Client: The target is a DUF4426 domain-containing protein from Leeuwenhoekiella, possibly just one domain of it.

Target sequence: MVMKQLTISCILLFSVSSITFSQNLTESDSLKYGIAKIIKNDEVLAESFKQGAVYTIAYLNQLEPELKGYASFSFEEKGNMATKIYNLVSGGFNKKKPQPVSFTTPKGTIKFEYGQSETDSVWVRLAQYDVNNRLEANSKYLSPEHIKQLLEQ

My starting minibinder, 71 residues long: SIDEYIRLLIKKNGGDPNDEELFNTALEAYKTGDLELLMALAEKYGGTPDIIRAMFTIYLELMHYKAKQQQ

Structure prediction before any mutation:
Amino acid sequence: MVMKQLTISCILLFSVSSITFSQNLTESDSLKYGIAKIIKNDEVLAESFKQGAVYTIAYLNQLEPELKGYASFSFEEKGNMATKIYNLVSGGFNKKKPQPVSFTTPKGTIKFEYGQSETDSVWVRLAQYDVNNRLEANSKYLSPEHIKQLLEQ
Amino acid sequence: SIDEYIRLLIKKNGGDPNDEELFNTALEAYKTGDLELLMALAEKYGGTPDIIRAMFTIYLELMHYKAKQQQ
Repeated sequence: MVMKQLTISCILLFSVSSITFSQNLTESDSLKYGIAKIIKNDEVLAESFKQGAVYTIAYLNQLEPELKGYASFSFEEKGNMATKIYNLVSGGFNKKKPQPVSFTTPKGTIKFEYGQSETDSVWVRLAQYDVNNRLEANSKYLSPEHIKQLLEQ
Repeated sequence: SIDEYIRLLIKKNGGDPNDEELFNTALEAYKTGDLELLMALAEKYGGTPDIIRAMFTIYLELMHYKAKQQQ
């Protein structure tokens, strides 16, 4: 059993017991707005969202383009984590052969993978790999400005 | 159908596709475009990063599907 599947099952089992707590949170400032939405040709290529201290980045999955679903990941905004991620990723935009920036999770690895745009600028895509290092999803290449916007920098 | 698609999205994102409260909340969010319905439920379920991620991802997929149905 994967640990996250058990976590989700446990959360569903506790949903009734948290009703009063949820009522207070629905009236609080914990509800939050979208941060950035990257659109090309009337498609949302990527979008970031913050709810309380939780950042979520979702992106249009380029694997099996006929299905065109979204992949996503999240992290807690503790200790300026969005800025730390941005600083790590932005460090690669000025290199000739930048190495991917990787983050290990219980479900696998999240990578920022660099490539060159049509104008020879260094761009980056989001990619997610499972625990067996098999590619599950990736985004289109995004510009440095797109990454800056997604991370609210 | 939208009903079957919602249950598939719930399962894809680690939820119970037979959770009728989640299903009805997702259906209402689809109809209204109101993300706050799913975020309120996320907080009820504990508000963890993975739950918030899942609810947002379900919402985004539903809005994408809705836009395609209007073409």

Where is the site?

Consultant: Mostly on the target's strands, across Phe49, Gln51, Val54, Thr56 and the stretch from Tyr70 to Glu76. The binder meets them with its third and fourth helices. All structures and binding effects here are computed rather than measured, so they may be mistaken.

Client: Each step changes the parent sequence, meaning the best binder so far. First is R53Q. Arg53, in helix 4, lies against target Thr56 and Ser72 through Ser74, hydrogen-bonds to Ser72, and sits near the like charge of target Lys107. Would the variant be predicted to bind weaker or stronger?

Consultant: Weaker, most likely. No reliable pose emerges, so contacts cannot explain the loss. The parent sequence stays.

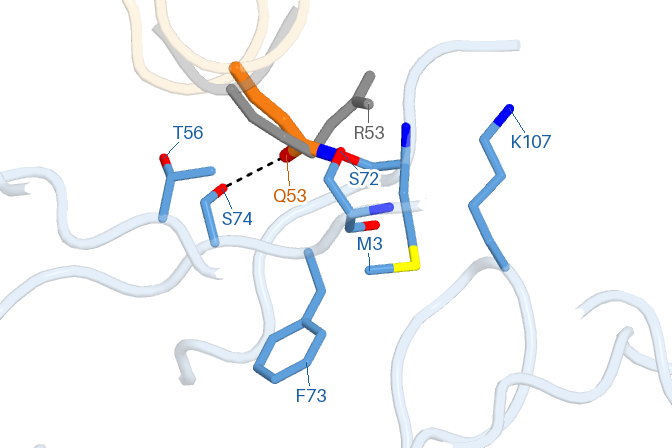
R53Q beside target Thr56, Ser72, Ser74 and Lys107, with the old side chain gray, the new one orange and target residues blue. These views use one predicted model apiece and draw its polar contacts as dashes; a bond that most other predictions lack is treated as absent in the text.

Client: Next are L35S, I51F and H64Y. Leu35, in helix 3, touches target Phe49; in helix 4, Ile51 has no steady partner and His64 touches target Tyr70. True or false: these weaken predicted binding.

Consultant: True, greatly. The binder cannot be placed with confidence, and no single change can be blamed.

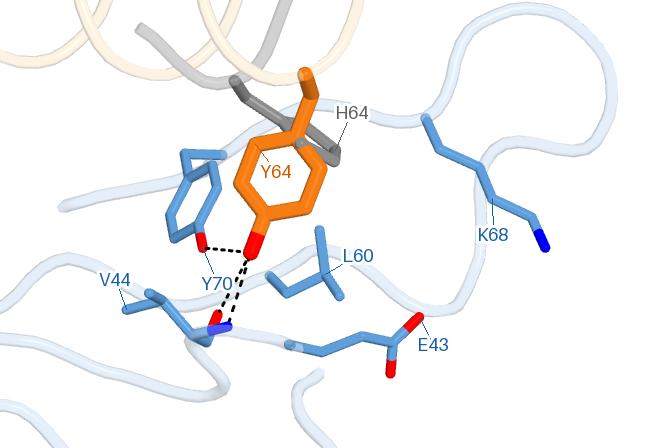
H64Y near target Leu60, Lys68 and Tyr70.

Client: Which direction does predicted affinity move with I51G and E61N? Ile51 has no lasting contact, while Glu61, in helix 4, rests on target Gly69 and Tyr70 and hydrogen-bonds to the latter's backbone.

Consultant: Sharply upward, making this the parent sequence. Asn61 keeps the bond and packing at target Tyr70, and Gly51 has no steady partner. The binder shifts, settling its Thr57 against target Ser72 and drawing its Phe56 off target Ala58. A shorter, neutral side chain may suit that backbone, or glycine may let the helix reseat; the effects cannot be separated.

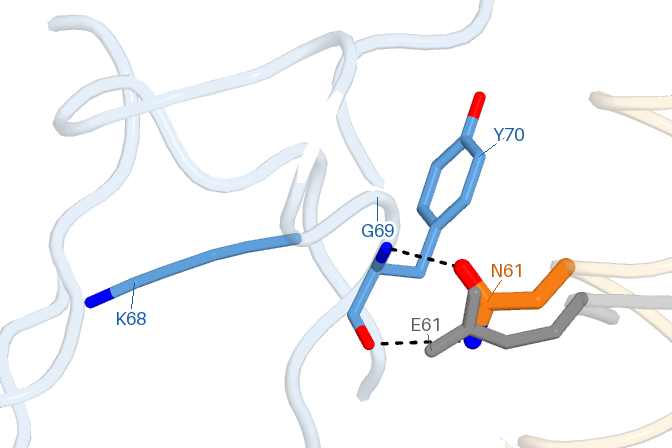
E61N beside target Lys68, Gly69 and Tyr70.

Client: P49M replaces a helix 4 proline that touches target Val54 and makes a backbone hydrogen bond to target Ser74. Is my colleague right to expect poorer binding?

Consultant: No, predicted binding is comparable, and the parent sequence stays. Met49 reaches target Val54, Ser74 and Phe75, but the backbone bond goes, and binder Glu36 loses target Tyr33. Gains and losses may cancel.

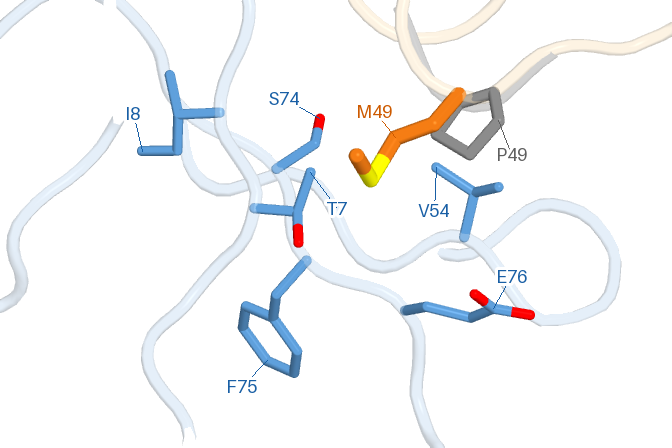
P49M near target Val54, Ser74 and Phe75, with the old binder laid onto the new pose.

Client: Do E36N and P49R enhance predicted affinity? Glu36, in helix 3, contacts and hydrogen-bonds to target Tyr33; Pro49 meets target Val54 and Ser74.

Consultant: No, it is comparable, so neither is kept. Asn36 only grazes target Tyr33, while Arg49 covers the same patch methionine did, perhaps using its long hydrocarbon stem.

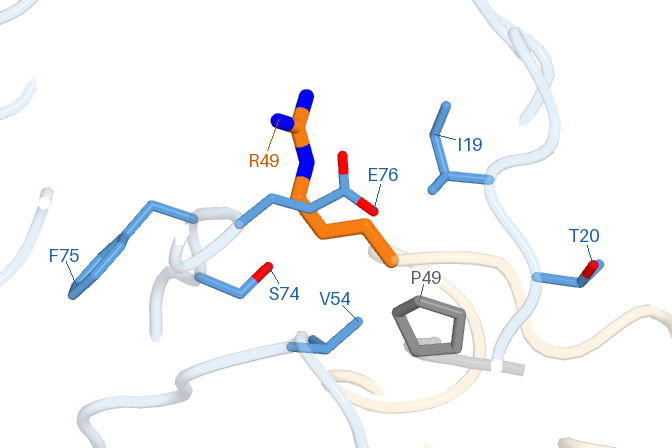
P49R near target Val54, Ser74 and Phe75.

Client: Consider I52H and K68F, both in helix 4. Ile52 sits on target Gln51 and Val54, and Lys68 brushes target Glu66. Should I expect weaker binding, or stronger?

Consultant: Much weaker, most likely. His52 keeps target Gln51 but loses Val54, Phe68 finds no steady partner, and binder Met39 moves from target Gln51 to Tyr33. A polar ring may suit the valine poorly, though K68F could contribute.

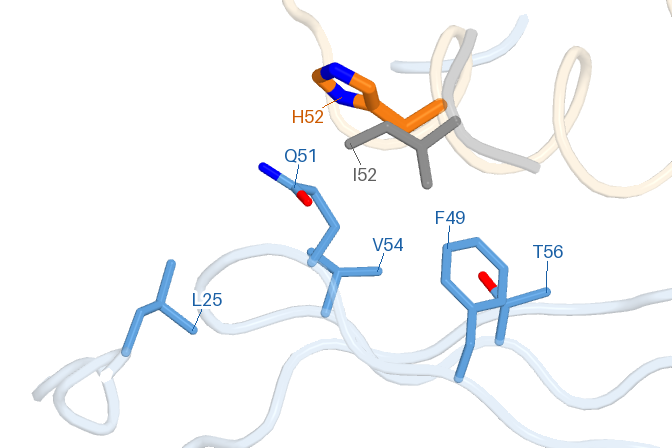
I52H beside target Gln51 and Val54.

Client: Take R53Q on the current parent sequence, where Arg53 still spans target Thr56 and Ser72 through Ser74. True or false: predicted binding weakens.

Consultant: True. Gln53 covers the same residues and hydrogen-bonds to target Ser72 and Ser74. However, the binder shifts, losing Pro49's backbone bond and Thr57's packing, which may outweigh the new bonds.

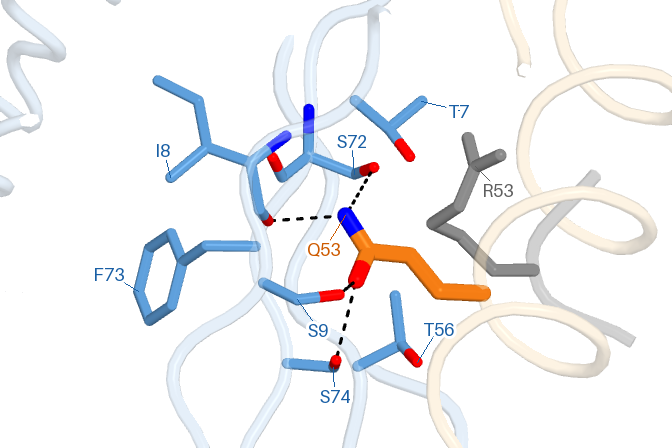
R53Q against target Thr56, Ser72, Phe73 and Ser74.

Client: Where does modelled affinity go with E36D and R53S? Glu36 holds target Tyr33, and Arg53 lies along the target's Ser72 strand.

Consultant: Downward. Asp36 keeps target Tyr33 and forms a salt bridge with target Lys32, though near the like charge of target Asp29. Ser53 retains only a hydrogen bond to target Ser72, and binder Pro49 loses its backbone bond. Serine may be too short to cover the strand.

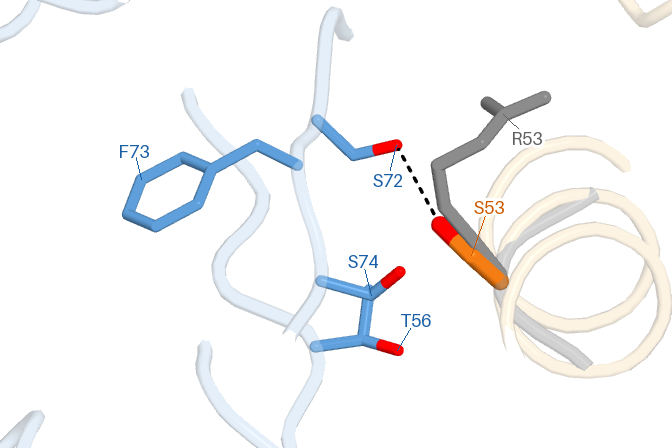
R53S near target Thr56, Ser72 and Ser74, with the old binder laid onto the new pose.

Client: Now E43L, T57H and L60W. Glu43, in helix 3, hydrogen-bonds to target Gln51; in helix 4, Thr57 bonds to target Ser72 and Leu60 touches target Tyr70. My colleague expects poorer binding. Do you?

Consultant: Yes, far poorer in the prediction, with no dependable pose. Larger rings might crowd the strands, and leucine cannot make glutamate's hydrogen bond, but neither explanation is isolated.

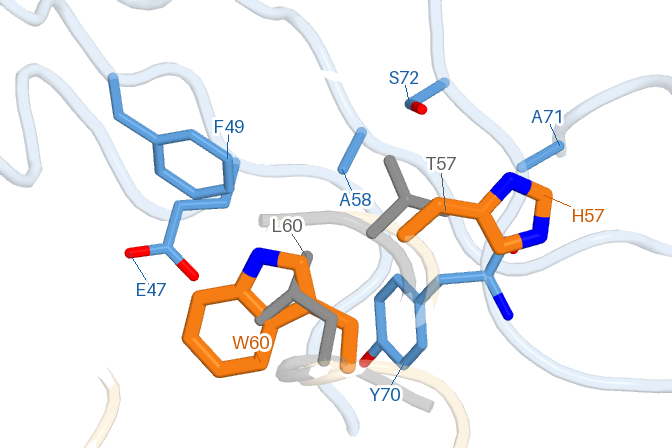
L60W and T57H near target Phe49, Ala58, Tyr70 and Ser72.

Client: Is computed affinity enhanced by E36D, D50Y and R53V? Glu36 meets target Tyr33, Asp50 in helix 4 pairs with target Lys107, and Arg53 bonds to target Ser72.

Consultant: No, greatly diminished. Asp36 holds target Tyr33, but Tyr50 loses the salt bridge, and Val53 touches only target Thr56 and Ser74. The lost polar contacts are a plausible cause.

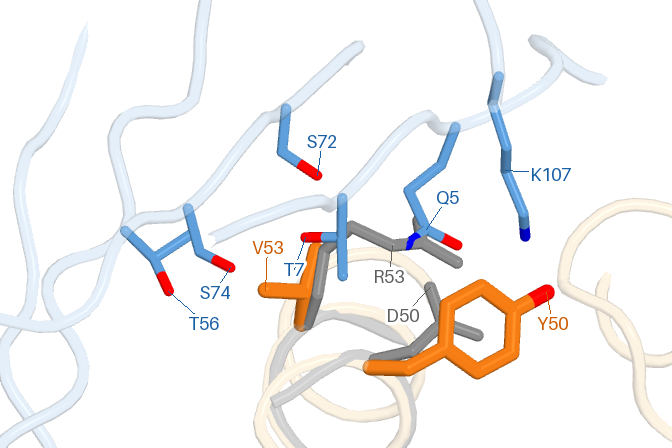
R53V and D50Y near target Thr56, Ser72, Ser74 and Lys107, with the old binder laid onto the new pose.

Client: Would K12R, E36S and I52V give weaker or stronger predicted binding? Lys12, in helix 1, skims target Leu67; Glu36 holds target Tyr33; Ile52 covers target Gln51 and Val54.

Consultant: Probably neither; it is roughly equal, and the parent sequence stays. Arg12 forms a salt bridge with target Glu64, Ser36 lets go, and Val52 preserves isoleucine's contacts. A smaller branched side chain seems tolerable there, and the new bridge may offset the lost contact.

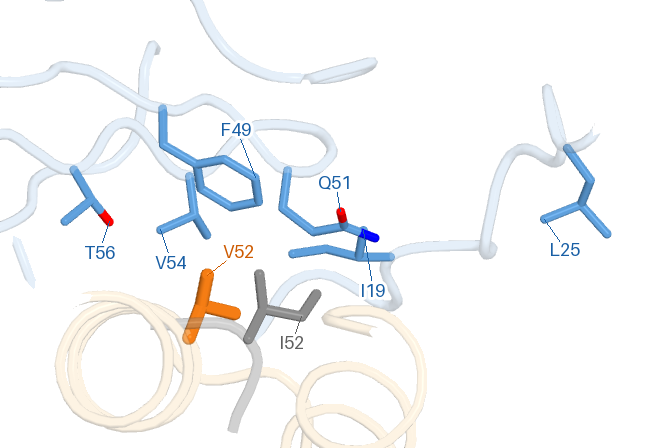
I52V beside target Gln51 and Val54.

Client: Next come K12E, G46L and R53L. Lys12 skims target Leu67, Gly46 sits in a loop without steady contact, and Arg53 bonds to target Ser72. True or false: modelled binding weakens.

Consultant: True, by a lot. Glu12 and Leu46 have no lasting partners. Leu53 lies against target Phe14 and Ser72 through Ser74 without hydrogen bonding, while the binder loses Pro49's backbone bond and Asp50's salt bridge. Packing apparently fails to replace those polar links.

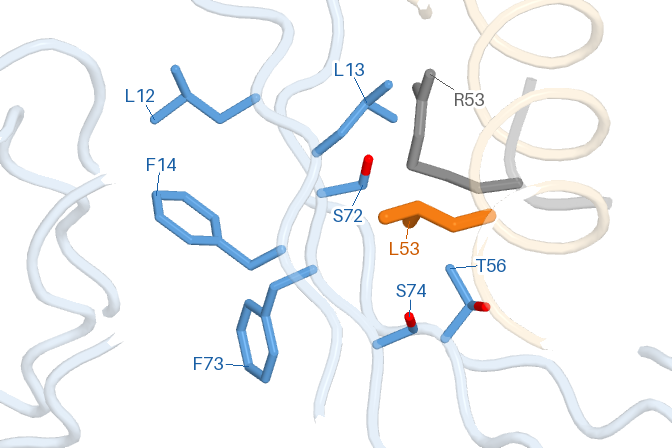
R53L near target Phe14, Ser72, Phe73 and Ser74.

Client: Which way does predicted affinity move with E43Q and R53L? The old residues hydrogen-bond to target Gln51 and Ser72, respectively.

Consultant: Steeply downward, without a trustworthy pose. Suspicion falls on Leu53, shared with the previous step, though neither step tests it alone.

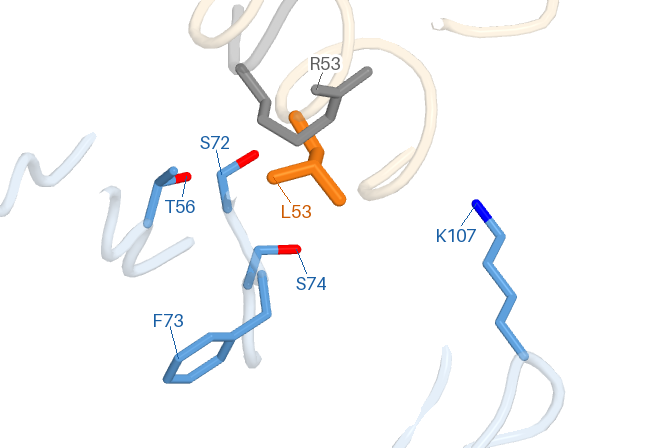
R53L near target Thr56, Ser72, Ser74 and Lys107.

Client: R53D reverses the charge of the arginine lying on target Ser72, near target Lys107. Is binding poorer, as my colleague predicts?

Consultant: Yes, it is expected to be far poorer, and no clear pose forms. Aspartate might have attracted the lysine, so reach and packing may matter more here than opposite charge.

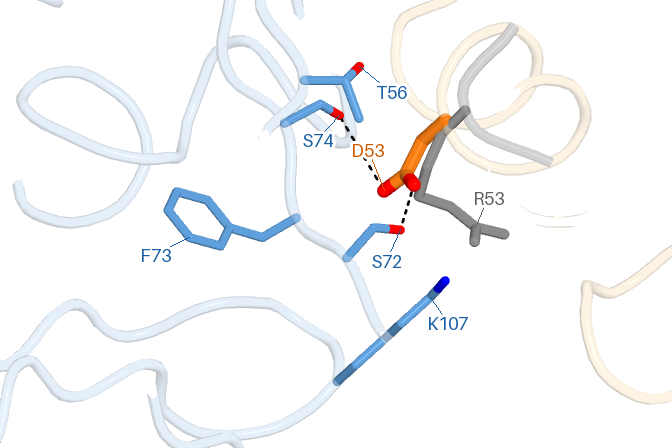
R53D near target Ser72, Ser74 and Lys107.

Client: Do P49M, R53Q and L60V together enhance predicted affinity? Pro49 meets target Val54 and Ser74, Arg53 the target's Ser72 strand, and Leu60 target Tyr70.

Consultant: Yes, and this becomes the parent sequence. Met49 covers target Val54, Ser74 and Phe75, Gln53 hydrogen-bonds to target Ser72 and Ser74, and Val60 keeps target Tyr70. Binder Phe56 regains target Ala58, while binder Glu36 leaves target Tyr33. Alone, P49M is neutral and R53Q unfavorable. Perhaps methionine's packing replaces the proline bond that glutamine disrupts, or perhaps Val60, never tested alone, supplies the gain.

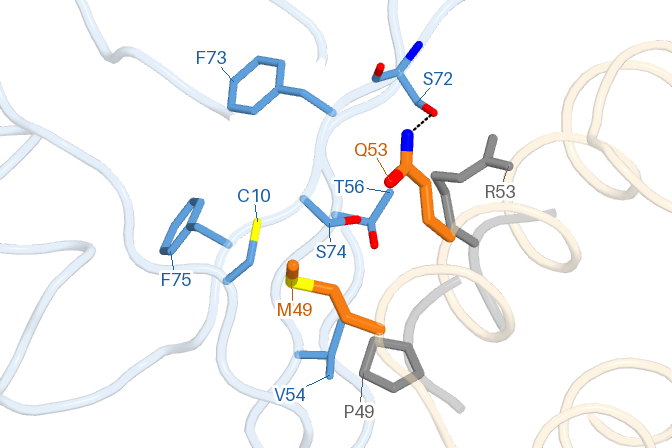
R53Q and P49M against target Val54, Ser72, Ser74 and Phe75.

Client: F56I replaces a helix 4 ring resting on target Glu47, Phe49, Thr56 and Ala58. Would modelled binding be weaker or stronger?

Consultant: Stronger, most likely, so it joins the parent sequence. Ile56 touches only target Phe49 and Thr56, but binder Leu35, Glu36 and Met39 now engage target Tyr33. Less bulk may let helix 3 settle there, even though Met39 leaves target Phe49 and binder Gln53 loses its bond to target Ser74.

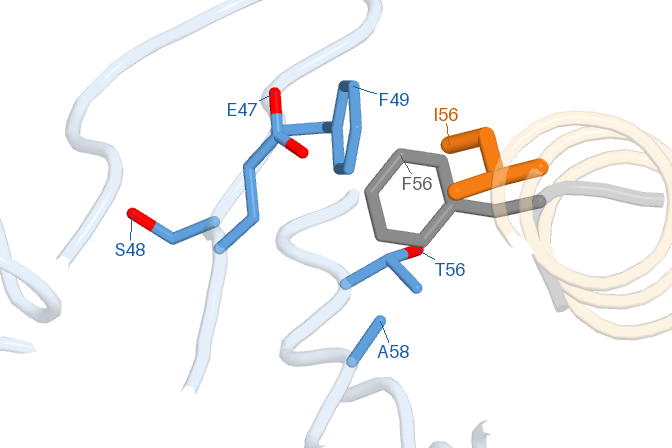
F56I among target Glu47, Phe49, Thr56 and Ala58.

Client: Binder His64 now leans on target Tyr70 and hydrogen-bonds to the backbone of target Lys68. True or false: H64V weakens predicted binding.

Consultant: True, severely. Val64 still touches target Tyr70 but cannot make that bond, and binder Val60 slips off target Ala58. The histidine probably anchors this end of the helix.

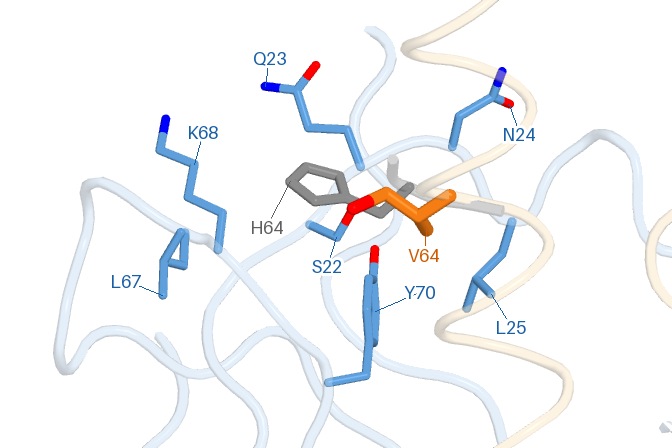
H64V beside target Leu67, Lys68 and Tyr70.

Client: Binder Val60 nestles against target Phe49, Ala58 and Tyr70. Which direction does computed affinity move with V60P?

Consultant: Far downward, with no credible pose. Proline lacks the backbone amide hydrogen a helix needs, so it probably distorts helix 4.

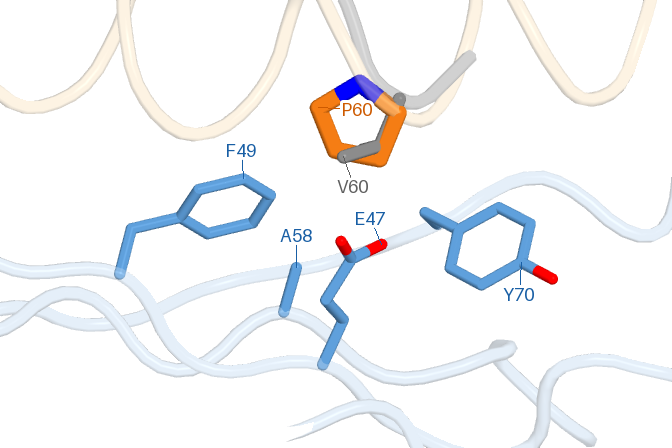
V60P near target Phe49, Ala58 and Tyr70, with the variant laid onto the earlier design's pose.

Client: Which variant ranks best overall?

Consultant: The one carrying P49M, I51G, R53Q, F56I, L60V and E61N, which is predicted to bind far better than the start.

Its sequence: SIDEYIRLLIKKNGGDPNDEELFNTALEAYKTGDLELLMALAEKYGGTMDGIQAMITIYVNLMHYKAKQQQ

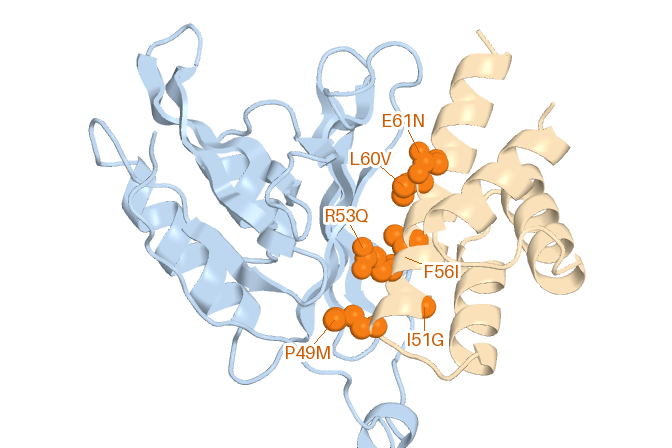
The whole final complex, with the target pale blue, the binder pale orange and side chains that differ from the start as orange spheres.

Client: What does this target want from a binder?

Consultant: The predictions favor a helix combining nonpolar packing with neutral hydrogen bonding. Binder Met49 and Ile52 cover the area around target Val54, while compact, branched Ile56 and Val60 meet target Phe49. Binder Gln53 and Thr57 bond to target Ser72, and binder Asn61 and His64 to the target backbone at Tyr70 and Lys68. Binder Asp50 pairs with target Lys107, and helix 3 adds Leu35, Met39 and the more replaceable Glu36 around target Tyr33.

Context matters: Gly51 and Asn61 are supported only as a pair, and Gln53 beats arginine only alongside Met49 and Val60. The predictions disfavor aspartate at binder position 53, proline at 60 and valine at 64. Less certainly, because other changes come with them, they disfavor small or nonpolar residues at 53 and bulky rings at 50, 52, 57 and 60.